Substitutions in a minibinder against uracil-DNA glycosylase

The starting design is a 94-residue minibinder that rests its first two helices on a loop-rich surface of uracil-DNA glycosylase from Actinomycetes. All structures and effects described here are predictions from a structural model, and none has been verified by experiment.

Target sequence: MFDQMHPRWQELLADQKKLLDEISSVLAGQELVVPDKPNIMRAFRFPPEHYRVLIVGQDPYPSAVHATGLAFCVPEGTTPLPPTLRNIIKELRDDLGQNFVATGDISNWANQGVMLLNRSLTTRVGQTAAHFDIGWDVFTSRAIQVLQEVHKGKLVAILWGQRARELALDLNLSRVLESPHPSPLSSYRGFFGSKPFSSCNKLLRESQLQPIDWSC

Starting binder sequence: MSEALKESILEALHEYFEKYGSSEEMQILLGKRIDEIAKNAEDEDVEEAVIKALKDIFKEFGMDSANFPELIAELRALFARDRRRRRRRRHHHH

A model of the two together, with the target as the first chain:
């Protein structure tokens, strides 16, 4: 797992190698782990300097056909879309325009400089929060701290729901866009209309950073 | 019911429905019912009102109940944690 990260992440997270080796040992003894092994560290494929925007997820989709290694992202051609992702795409179109082409494969956002990071990078098919106690939260908290440090306070974090809000407080994130979670359970109480995509680009422009092309 | 507890309940339900599926209509209705309970129920009744609403809506939408006991246990743990947090806060203010 450690060697799958971009070399710049390996340099800046060298103190986390032992923790990743311990997590790898736990995973080796388990079946039905998602995402597939090559995709566990997918969010770390580009260097931290590439990622000027952070979107935080909690766990991978607990499905081998949906989990991609990037938060909220499903493989191209997935139908029907998970309801949370459908709501994200609805807000994207409402925020930026109806002609905006969007699919469930939002991996282009990562190419544009958006880190799609789950707090737990693995789970097991059919198990809620199966891996939150194996050290992923310590690892991903350290990764987010590194990300904030390399961007010198200019990182924009998009935070959906209470668990993400608590993260912002714990890590003292300075540039945050918060709303209720895009799940149908909560989206109508302030996720819809929150305009996180245009607001993100406004914050980036205020810091003379290139805006994100949110097209898929 | 506190905003933090309500959001924790909604996030637990979200995780459950990501795993086992549900209709968007059911999730919207459940979210509205929990919001109504949070506004109107007495503190001592909130936990049972949430569990009852969940049971009623699962029955209404024909949801598979095989994993329902695990979900209920998770929700009860959230309420218990909230009660312990509130007890500790009261002790610090005495």
């Amino acid at each position: 797992m450690f060697d799958q990260m971009h070399p710049r992440w390996q340099e800046l997270l060298a103190d986390q190698k032992k923790l990743l080796d311990e997590i790898s040992s736990v995973l080796a003894g388990q079946e039905l782990v998602v995402p597939d092994k090559p995709n566990i560290m997918r969010a770390f494929r580009f260097p931290p300097e590439h990622y000027r925007v952070l979107i935080v997820g909690q766990d991978p989709y607990p499905s081998a056909v949906h989990a991609t290694g990037l938060a909220f992202c499903v493989p191209e051609g997935t139908t029907p879309l998970p309801p949370t992702l459908r709501n994200i795409i609805k807000e994207l179109r409402d925020d930026l325009g109806q002609n905006f082409v969007a699919t469930g494969d939002i991996s282009n956002w990562a190419n544009q400089g958006v880190m799609l990071l789950n707090r737990s990078l693995t789970t097991r098919v059919g198990q809620t929060a199966a891996h939150f106690d194996i050290g992923w939260d310590v690892f991903t908290s350290r990764a987010i701290q590194v990300l904030q440090e390399v961007h010198k306070g200019k990182l924009v974090a998009i935070l959906w729901g209470q668990r993400a809000r608590e993260l912002a407080l714990d890590l003292n994130l300075s540039r945050v866009l918060e709303s209720p979670h895009p799940s149908p359970l909560s989206s109508y109480r302030g996720f819809f209309g929150s305009k996180p995509f245009s607001s993100c680009n406004k914050l980036l422009r205020e810091s003379q950073l290139q805006p994100i092309d949110w097209s898929c | 019911m506190s905003e933090a507890l309500k959001e924790s309940i909604l996030e637990a339900l979200h995780e459950y429905f990501e795993k086992y599926g549900s209709s968007e209509e059911m999730q919207i209705l459940l979210g509205k019912r929990i919001d109504e309970i949070a506004k109107n129920a007495e503190d001592e009744d909130v936990e049972e009102a949430v569990i009852k609403a969940l049971k009623d809506i699962f029955k209404e939408f024909g949801m598979d109940s095989a994993n329902f006991p695990e979900l209920i246990a998770e929700l009860r743990a959230l309420f218990a944690r909230d009660r312990r947090r509130r007890r500790r806060r009261r002790h610090h203010h005495h």

On binder helix 1, Glu7, Glu11 and Glu15 face target Gln162 and Arg163, while His14 lies against target Thr84, His181 and Ser183. Binder Glu18 and Lys19 reach the target loops carrying Tyr61 and Gln127. Binder Leu13 and Phe17, with Glu24, Gln27, Ile28 and Leu30 from helix 2, gather around target Pro184 and Leu185. Every substitution is in the binder, and each mutant is built on and compared with the baseline, the best design so far.

The first mutant is p.Glu11Arg. Glu11 forms a salt bridge with target Arg163 and hydrogen bonds to the backbone of Gln162 and Arg163. The substitution is expected to lower affinity for the target and is dropped. The model cannot place the mutant reliably, probably because arginine loses the carboxylate's bonds and brings a positive charge up to Arg163.

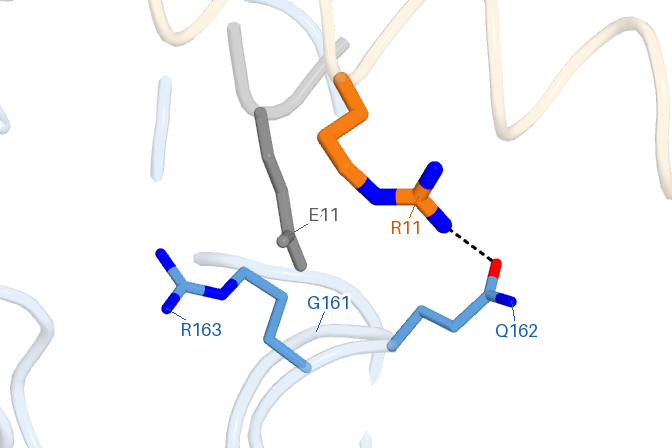
Binder p.Glu11Arg, with the old side chain in gray, the new one in orange, and target Gly161, Gln162 and Arg163 in blue. In every panel, a dashed line is a polar contact in that particular model; a bond that most other predictions lack is treated as absent in the text.

In p.Ala4Ile + p.Glu11Thr + p.Glu15Arg, the outgoing alanine has no consistent target contact, while both glutamates pair with target Arg163. Adding these substitutions should make binding weaker, so the baseline stays. No dependable binding mode emerges. Losing both acidic partners of Arg163 is a plausible cause, though the three effects cannot be separated.

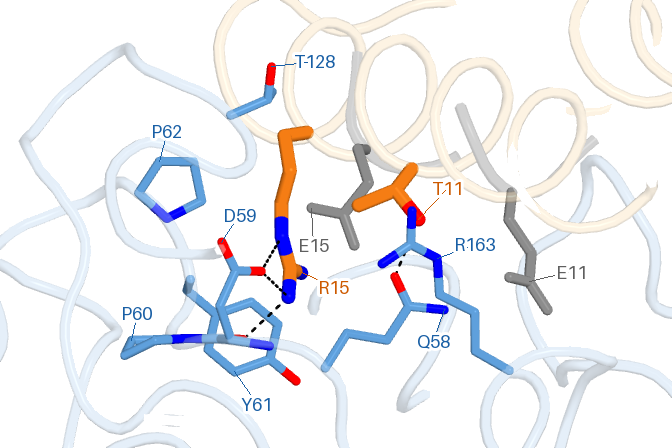
Binder p.Glu11Thr + p.Glu15Arg near target Asp59, Tyr61, Thr128 and Arg163.

The mutant p.Phe17Trp + p.Glu18Trp + p.Ile28Phe replaces residues that touch target Leu185, Tyr61, and Pro184 with Tyr188, respectively. On a quick pass, the set seems to hurt predicted binding, and it is not kept. The binder's position becomes uncertain. One or more of the larger rings may crowd the interface.

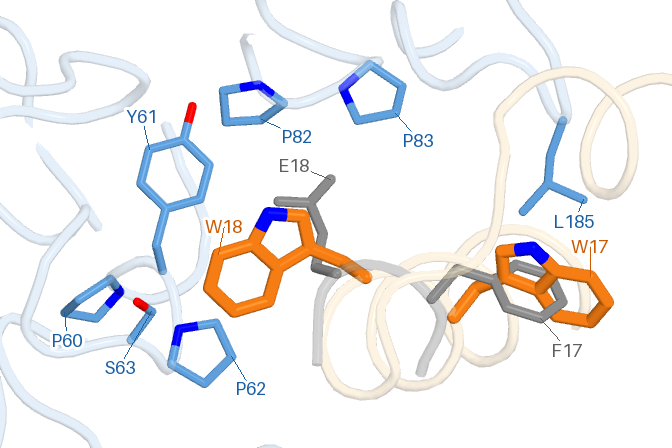
Binder p.Phe17Trp + p.Glu18Trp, overlaid on the earlier design's pose, with target Tyr61, Pro62, Pro83 and Leu185.

Next, p.Gln27Trp changes a helix 2 residue lying against target Pro184 and Leu185. For this binder, it is predicted to hinder binding and is discarded. The modelled complex is too uncertain to assign new contacts, but an indole ring may need more room than this loop allows.

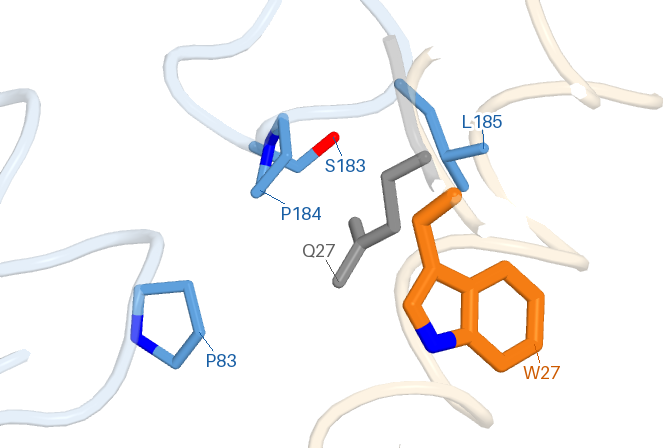
Binder p.Gln27Trp beside target Pro83, Ser183, Pro184 and Leu185.

The set p.Glu11Arg + p.Ala12Asp + p.Asp35Trp replaces a partner of target Arg163, an alanine with no regular contact, and a helix 2 aspartate that grazes target Arg189. It is expected to lower affinity, and the baseline is unchanged. The mutant has no reliable placement. Arg11 is unfavorable alone and could account for this, leaving the other two substitutions unjudged.

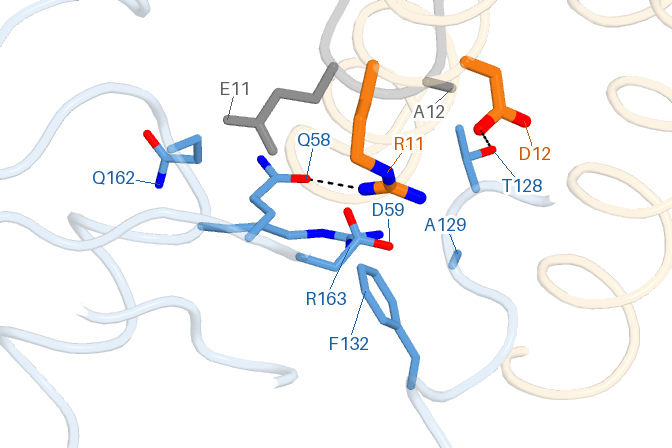
Binder p.Glu11Arg + p.Ala12Asp with target Asp59, Phe132, Gln162 and Arg163.

In p.Glu7Gln + p.Glu15Arg + p.Glu18Ser, the original glutamates contact target Gln162, Arg163 and Tyr61, respectively, and Glu15 also lies near the like-charged target Asp59. The combination should make binding weaker and is set aside. The model does not settle on a trustworthy complex. Repulsion between binder Arg15 and target Arg163 may outweigh any relief near Asp59, although that substitution is not tested alone.

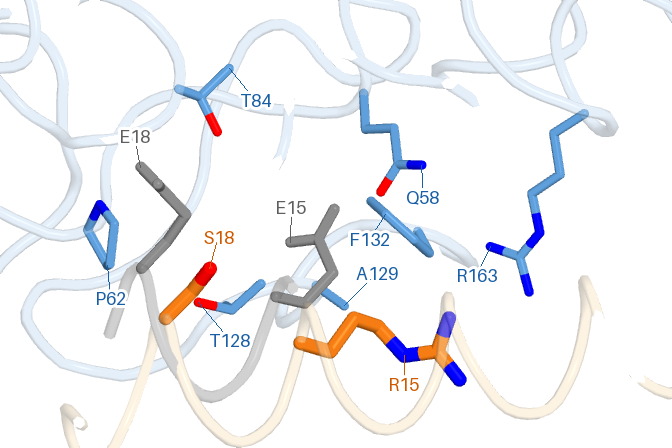
Binder p.Glu15Arg + p.Glu18Ser near target Pro62, Thr128, Phe132 and Arg163.

The substitution p.Ile28Tyr alters the helix 2 side chain resting on target Pro184 and Tyr188. It seems to hurt predicted binding, so Ile28 stays. The new contacts cannot be read with confidence. A compact aliphatic group probably fits these two rings better than a long phenol does.

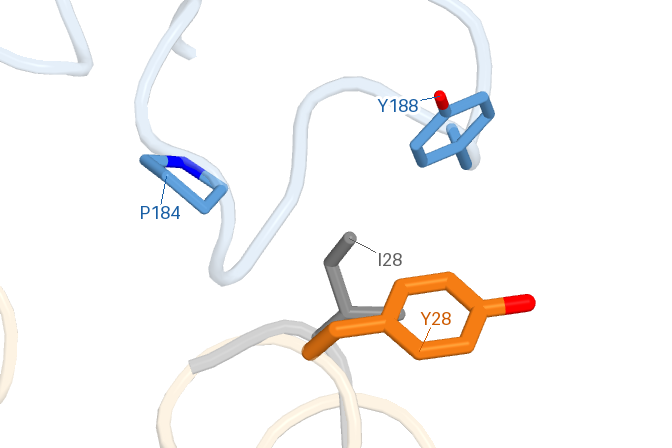
Binder p.Ile28Tyr with target Pro184 and Tyr188.

With p.Glu18Gly, helix 1 gives up a side chain that leans on target Tyr61. For this binder, the change is predicted to be roughly binding-neutral, and the starting design remains the baseline. Gly18 only brushes target Pro62 and Thr128, and binder His14 loses contact with target His181. The glutamate side chain apparently contributes little overall.

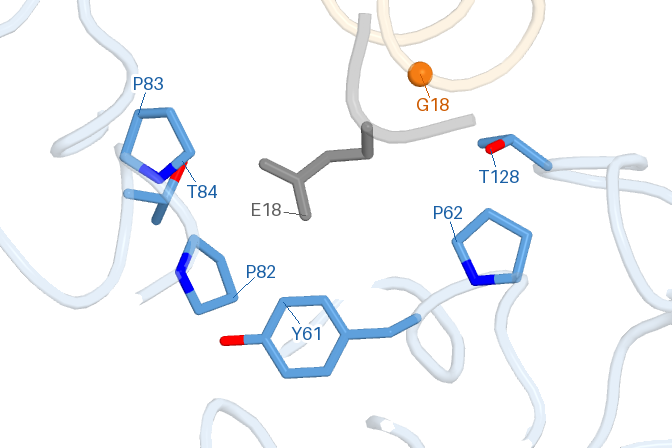
Binder p.Glu18Gly near target Tyr61, Pro62 and Thr128.

The mutant p.Lys6Leu changes a lysine early in helix 1 that has no lasting target contact. It is expected to raise affinity greatly and becomes the baseline. Leu6 lies against target Arg189, while binder Leu10 gains contact with target Ser186, and binder Glu11 with target Gly161. Leucine likely covers the arginine's aliphatic stem while removing a nearby positive charge, helping the helix seat.

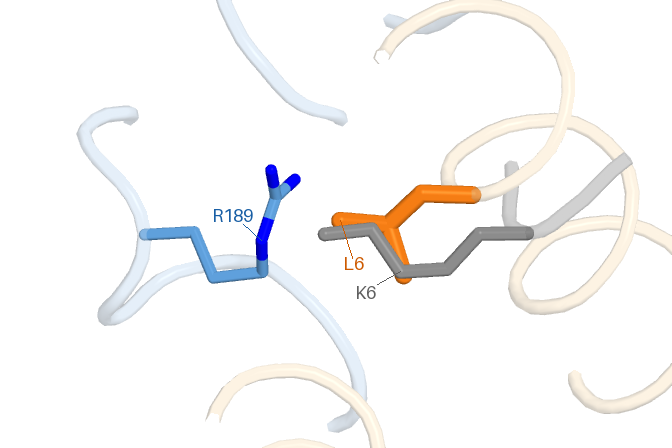
Binder p.Lys6Leu beside target Arg189.

Then p.Leu6Asn exchanges that leucine on target Arg189 for a small amide. This should make binding much weaker, so Leu6 is retained. Asn6 scarcely reaches the arginine. Since asparagine is also uncharged, leucine's advantage appears to involve nonpolar contact, beyond simply removing the lysine's charge.

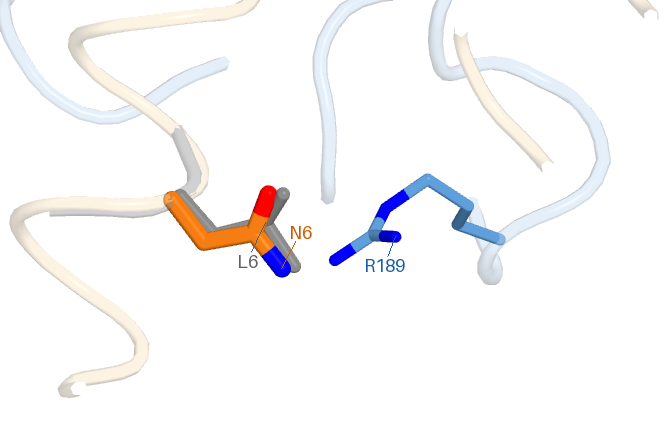
Binder p.Leu6Asn beside target Arg189.

The substitution p.Lys19Gln affects a helix 1 lysine that, in this baseline, only skims target Gly126, Gln127 and Thr128. On a quick pass, it seems to help predicted binding, and it is carried forward. Gln19 settles against this loop, hydrogen bonding to the backbone of Gly126 and Thr128 and to the Thr128 side chain. Thr128 also gains a bond with the backbone of binder Glu15, though it loses contact with binder Glu18. An amide that both donates and accepts hydrogen bonds probably suits the loop's exposed polar groups.

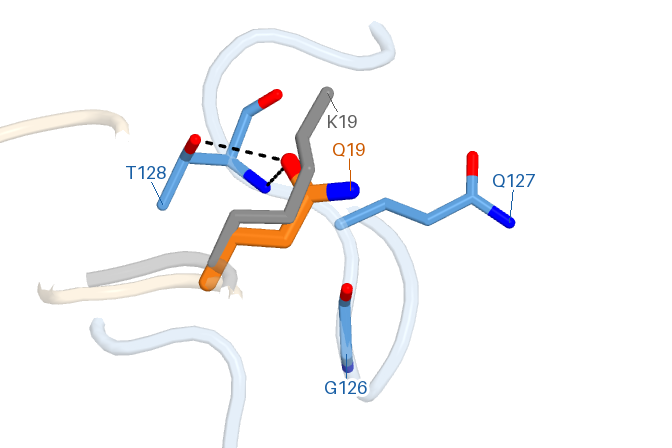
Binder p.Lys19Gln with target Gly126, Gln127 and Thr128.

In p.Ala4His + p.Leu6Gln + p.Gln19Asn, the outgoing residues respectively graze target Gln162, rest on target Arg189 and bond to the target's Thr128 loop. For this binder, the set is predicted to hinder binding severely and is dropped. His4 hydrogen bonds to target Gln162 and Glu166, Gln6 to Arg189, and Asn19 to Gln127 and Thr128. However, binder Glu3 loses its salt bridge to target Arg189, binder Glu15 its backbone bond to target Thr128, and binder Lys32 its contact with target Tyr188. The new polar bonds may not repay the loss of leucine, though no single cause is isolated.

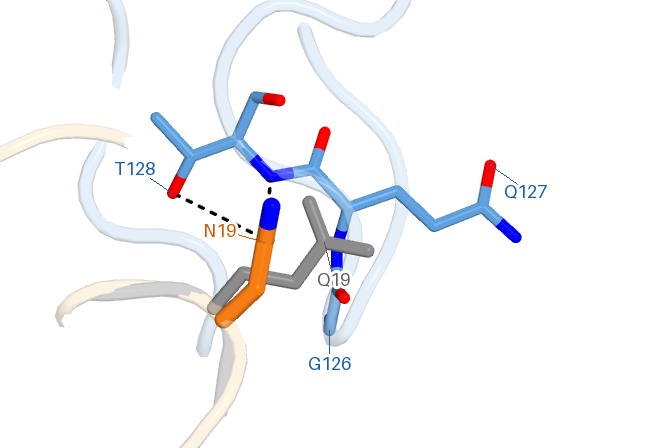
Binder p.Gln19Asn with target Gly126, Gln127 and Thr128.

The mutant p.Gln19Thr + p.Leu30Phe + p.Gly31Met replaces the loop-binding glutamine and two helix 2 residues at target Leu185, which Leu30 contacts and Gly31 just brushes. It is expected to lower affinity sharply, and the baseline holds. Thr19 touches the loop without hydrogen bonding, Phe30 makes no stable contact, and Met31 meets Leu185. Among other shifts, binder Glu7 and His14 lose bonds to target Gln162 and Ser183, although His14 gains one to target Thr84. Lost hydrogen bonds and altered packing around Leu185 may both contribute.

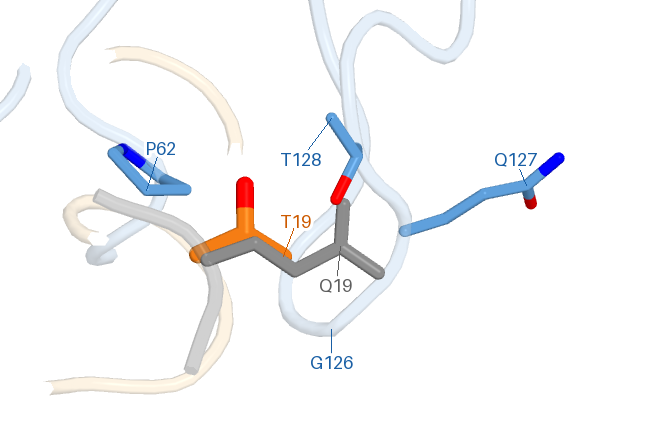
Binder p.Gln19Thr with target Pro62, Gly126, Gln127 and Thr128.

With p.Gln27Glu, the side chain against target Pro184 and Leu185 acquires a negative charge. This should make little difference to binding, and Gln27 stays. Glu27 keeps both contacts, while binder His14 loses its bond to target Ser183 and binder Glu18 approaches the like-charged target Asp59. Taken with the tryptophan result, this suggests that size matters more than charge here.

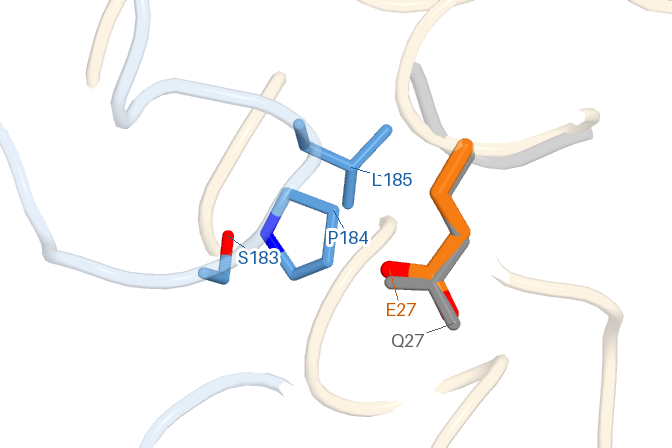
Binder p.Gln27Glu beside target Ser183, Pro184 and Leu185.

The substitution p.Glu7Leu replaces a helix 1 glutamate that now hydrogen bonds to the backbone of target Gln162 and forms salt bridges with target Arg165 and Arg189. It seems to hurt predicted binding badly and is not kept. Leu7 still touches Gln162 but cannot make those polar bonds, which likely explains the loss.

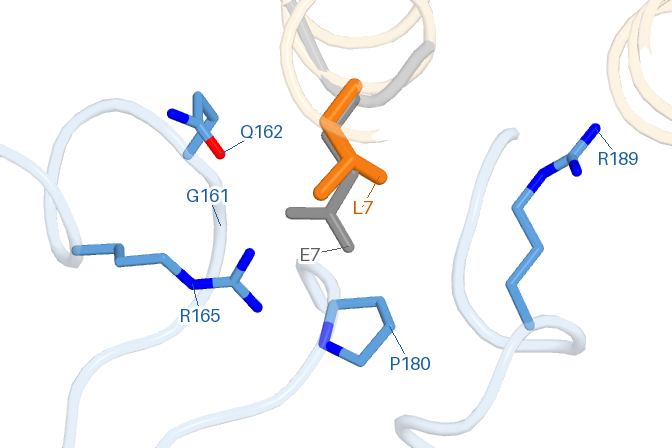
Binder p.Glu7Leu near target Gln162, Arg165 and Arg189.

In p.Glu15Asp + p.Glu24Val + p.Lys32Phe, the original Glu15 binds target Arg163 and Thr128, Glu24 pairs with target Arg86 and touches Pro184, and Lys32 lies on target Tyr188. For this binder, the set is predicted to help binding and becomes the baseline. Asp15 keeps the salt bridge and backbone bond and adds packing against Thr128. Val24 gives up Arg86 but contacts target Pro83 and Pro184, and Phe32 rests on Tyr188. Binder Gln19 now bonds to the Thr128 side chain through its backbone instead of its amide. Better nonpolar packing may explain the gain, but no substitution can be credited individually.

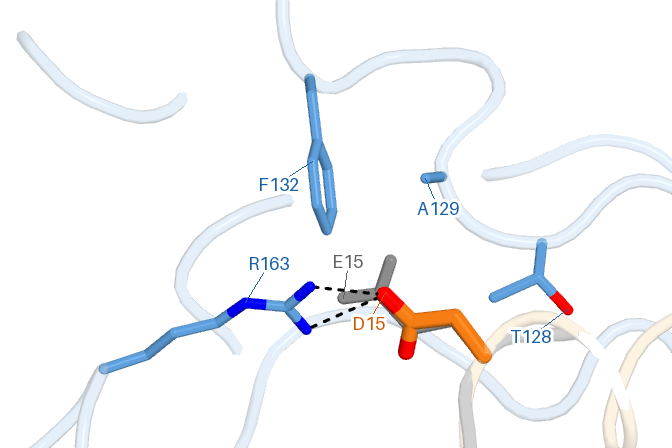
Binder p.Glu15Asp with target Thr128, Ala129, Phe132 and Arg163.

The best design overall carries p.Lys6Leu + p.Glu15Asp + p.Lys19Gln + p.Glu24Val + p.Lys32Phe. It is predicted to bind far better than the starting design, and its interface is modelled with confidence.

Final binder sequence: MSEALLESILEALHDYFEQYGSSVEMQILLGFRIDEIAKNAEDEDVEEAVIKALKDIFKEFGMDSANFPELIAELRALFARDRRRRRRRRHHHH

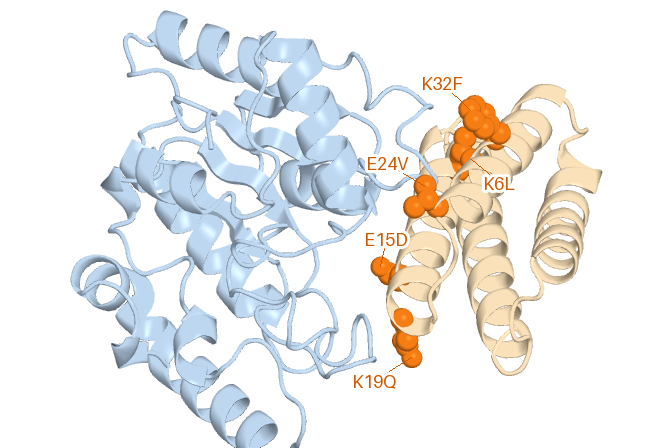
The whole final complex, with the target in pale blue, the binder in pale orange, and side chains that differ from the start as orange spheres.

Against this target, the predictions favor a helix 1 with acidic side chains at binder positions 7, 11 and 15, facing target Gln162 and Arg163. They also favor leucine at binder position 6, against target Arg189, and glutamine at position 19, bonding to the target loop from Gly126 to Thr128. These are the two gains traced to single substitutions. Binder position 18 tolerates losing its side chain.

The rest of the favored interface is largely nonpolar. Binder Leu10, Leu13, Phe17 and Leu30 surround target Leu185, and binder Val24, Ile28 and Phe32 cover target Pro83, Pro184 and Tyr188, though most of these positions are not tested singly. Binder position 27 accepts glutamine or glutamate. The predictions argue against positive charge facing target Arg163, polar side chains at binder position 6, leucine in place of Glu7, and bulky aromatics at binder positions 27 and 28.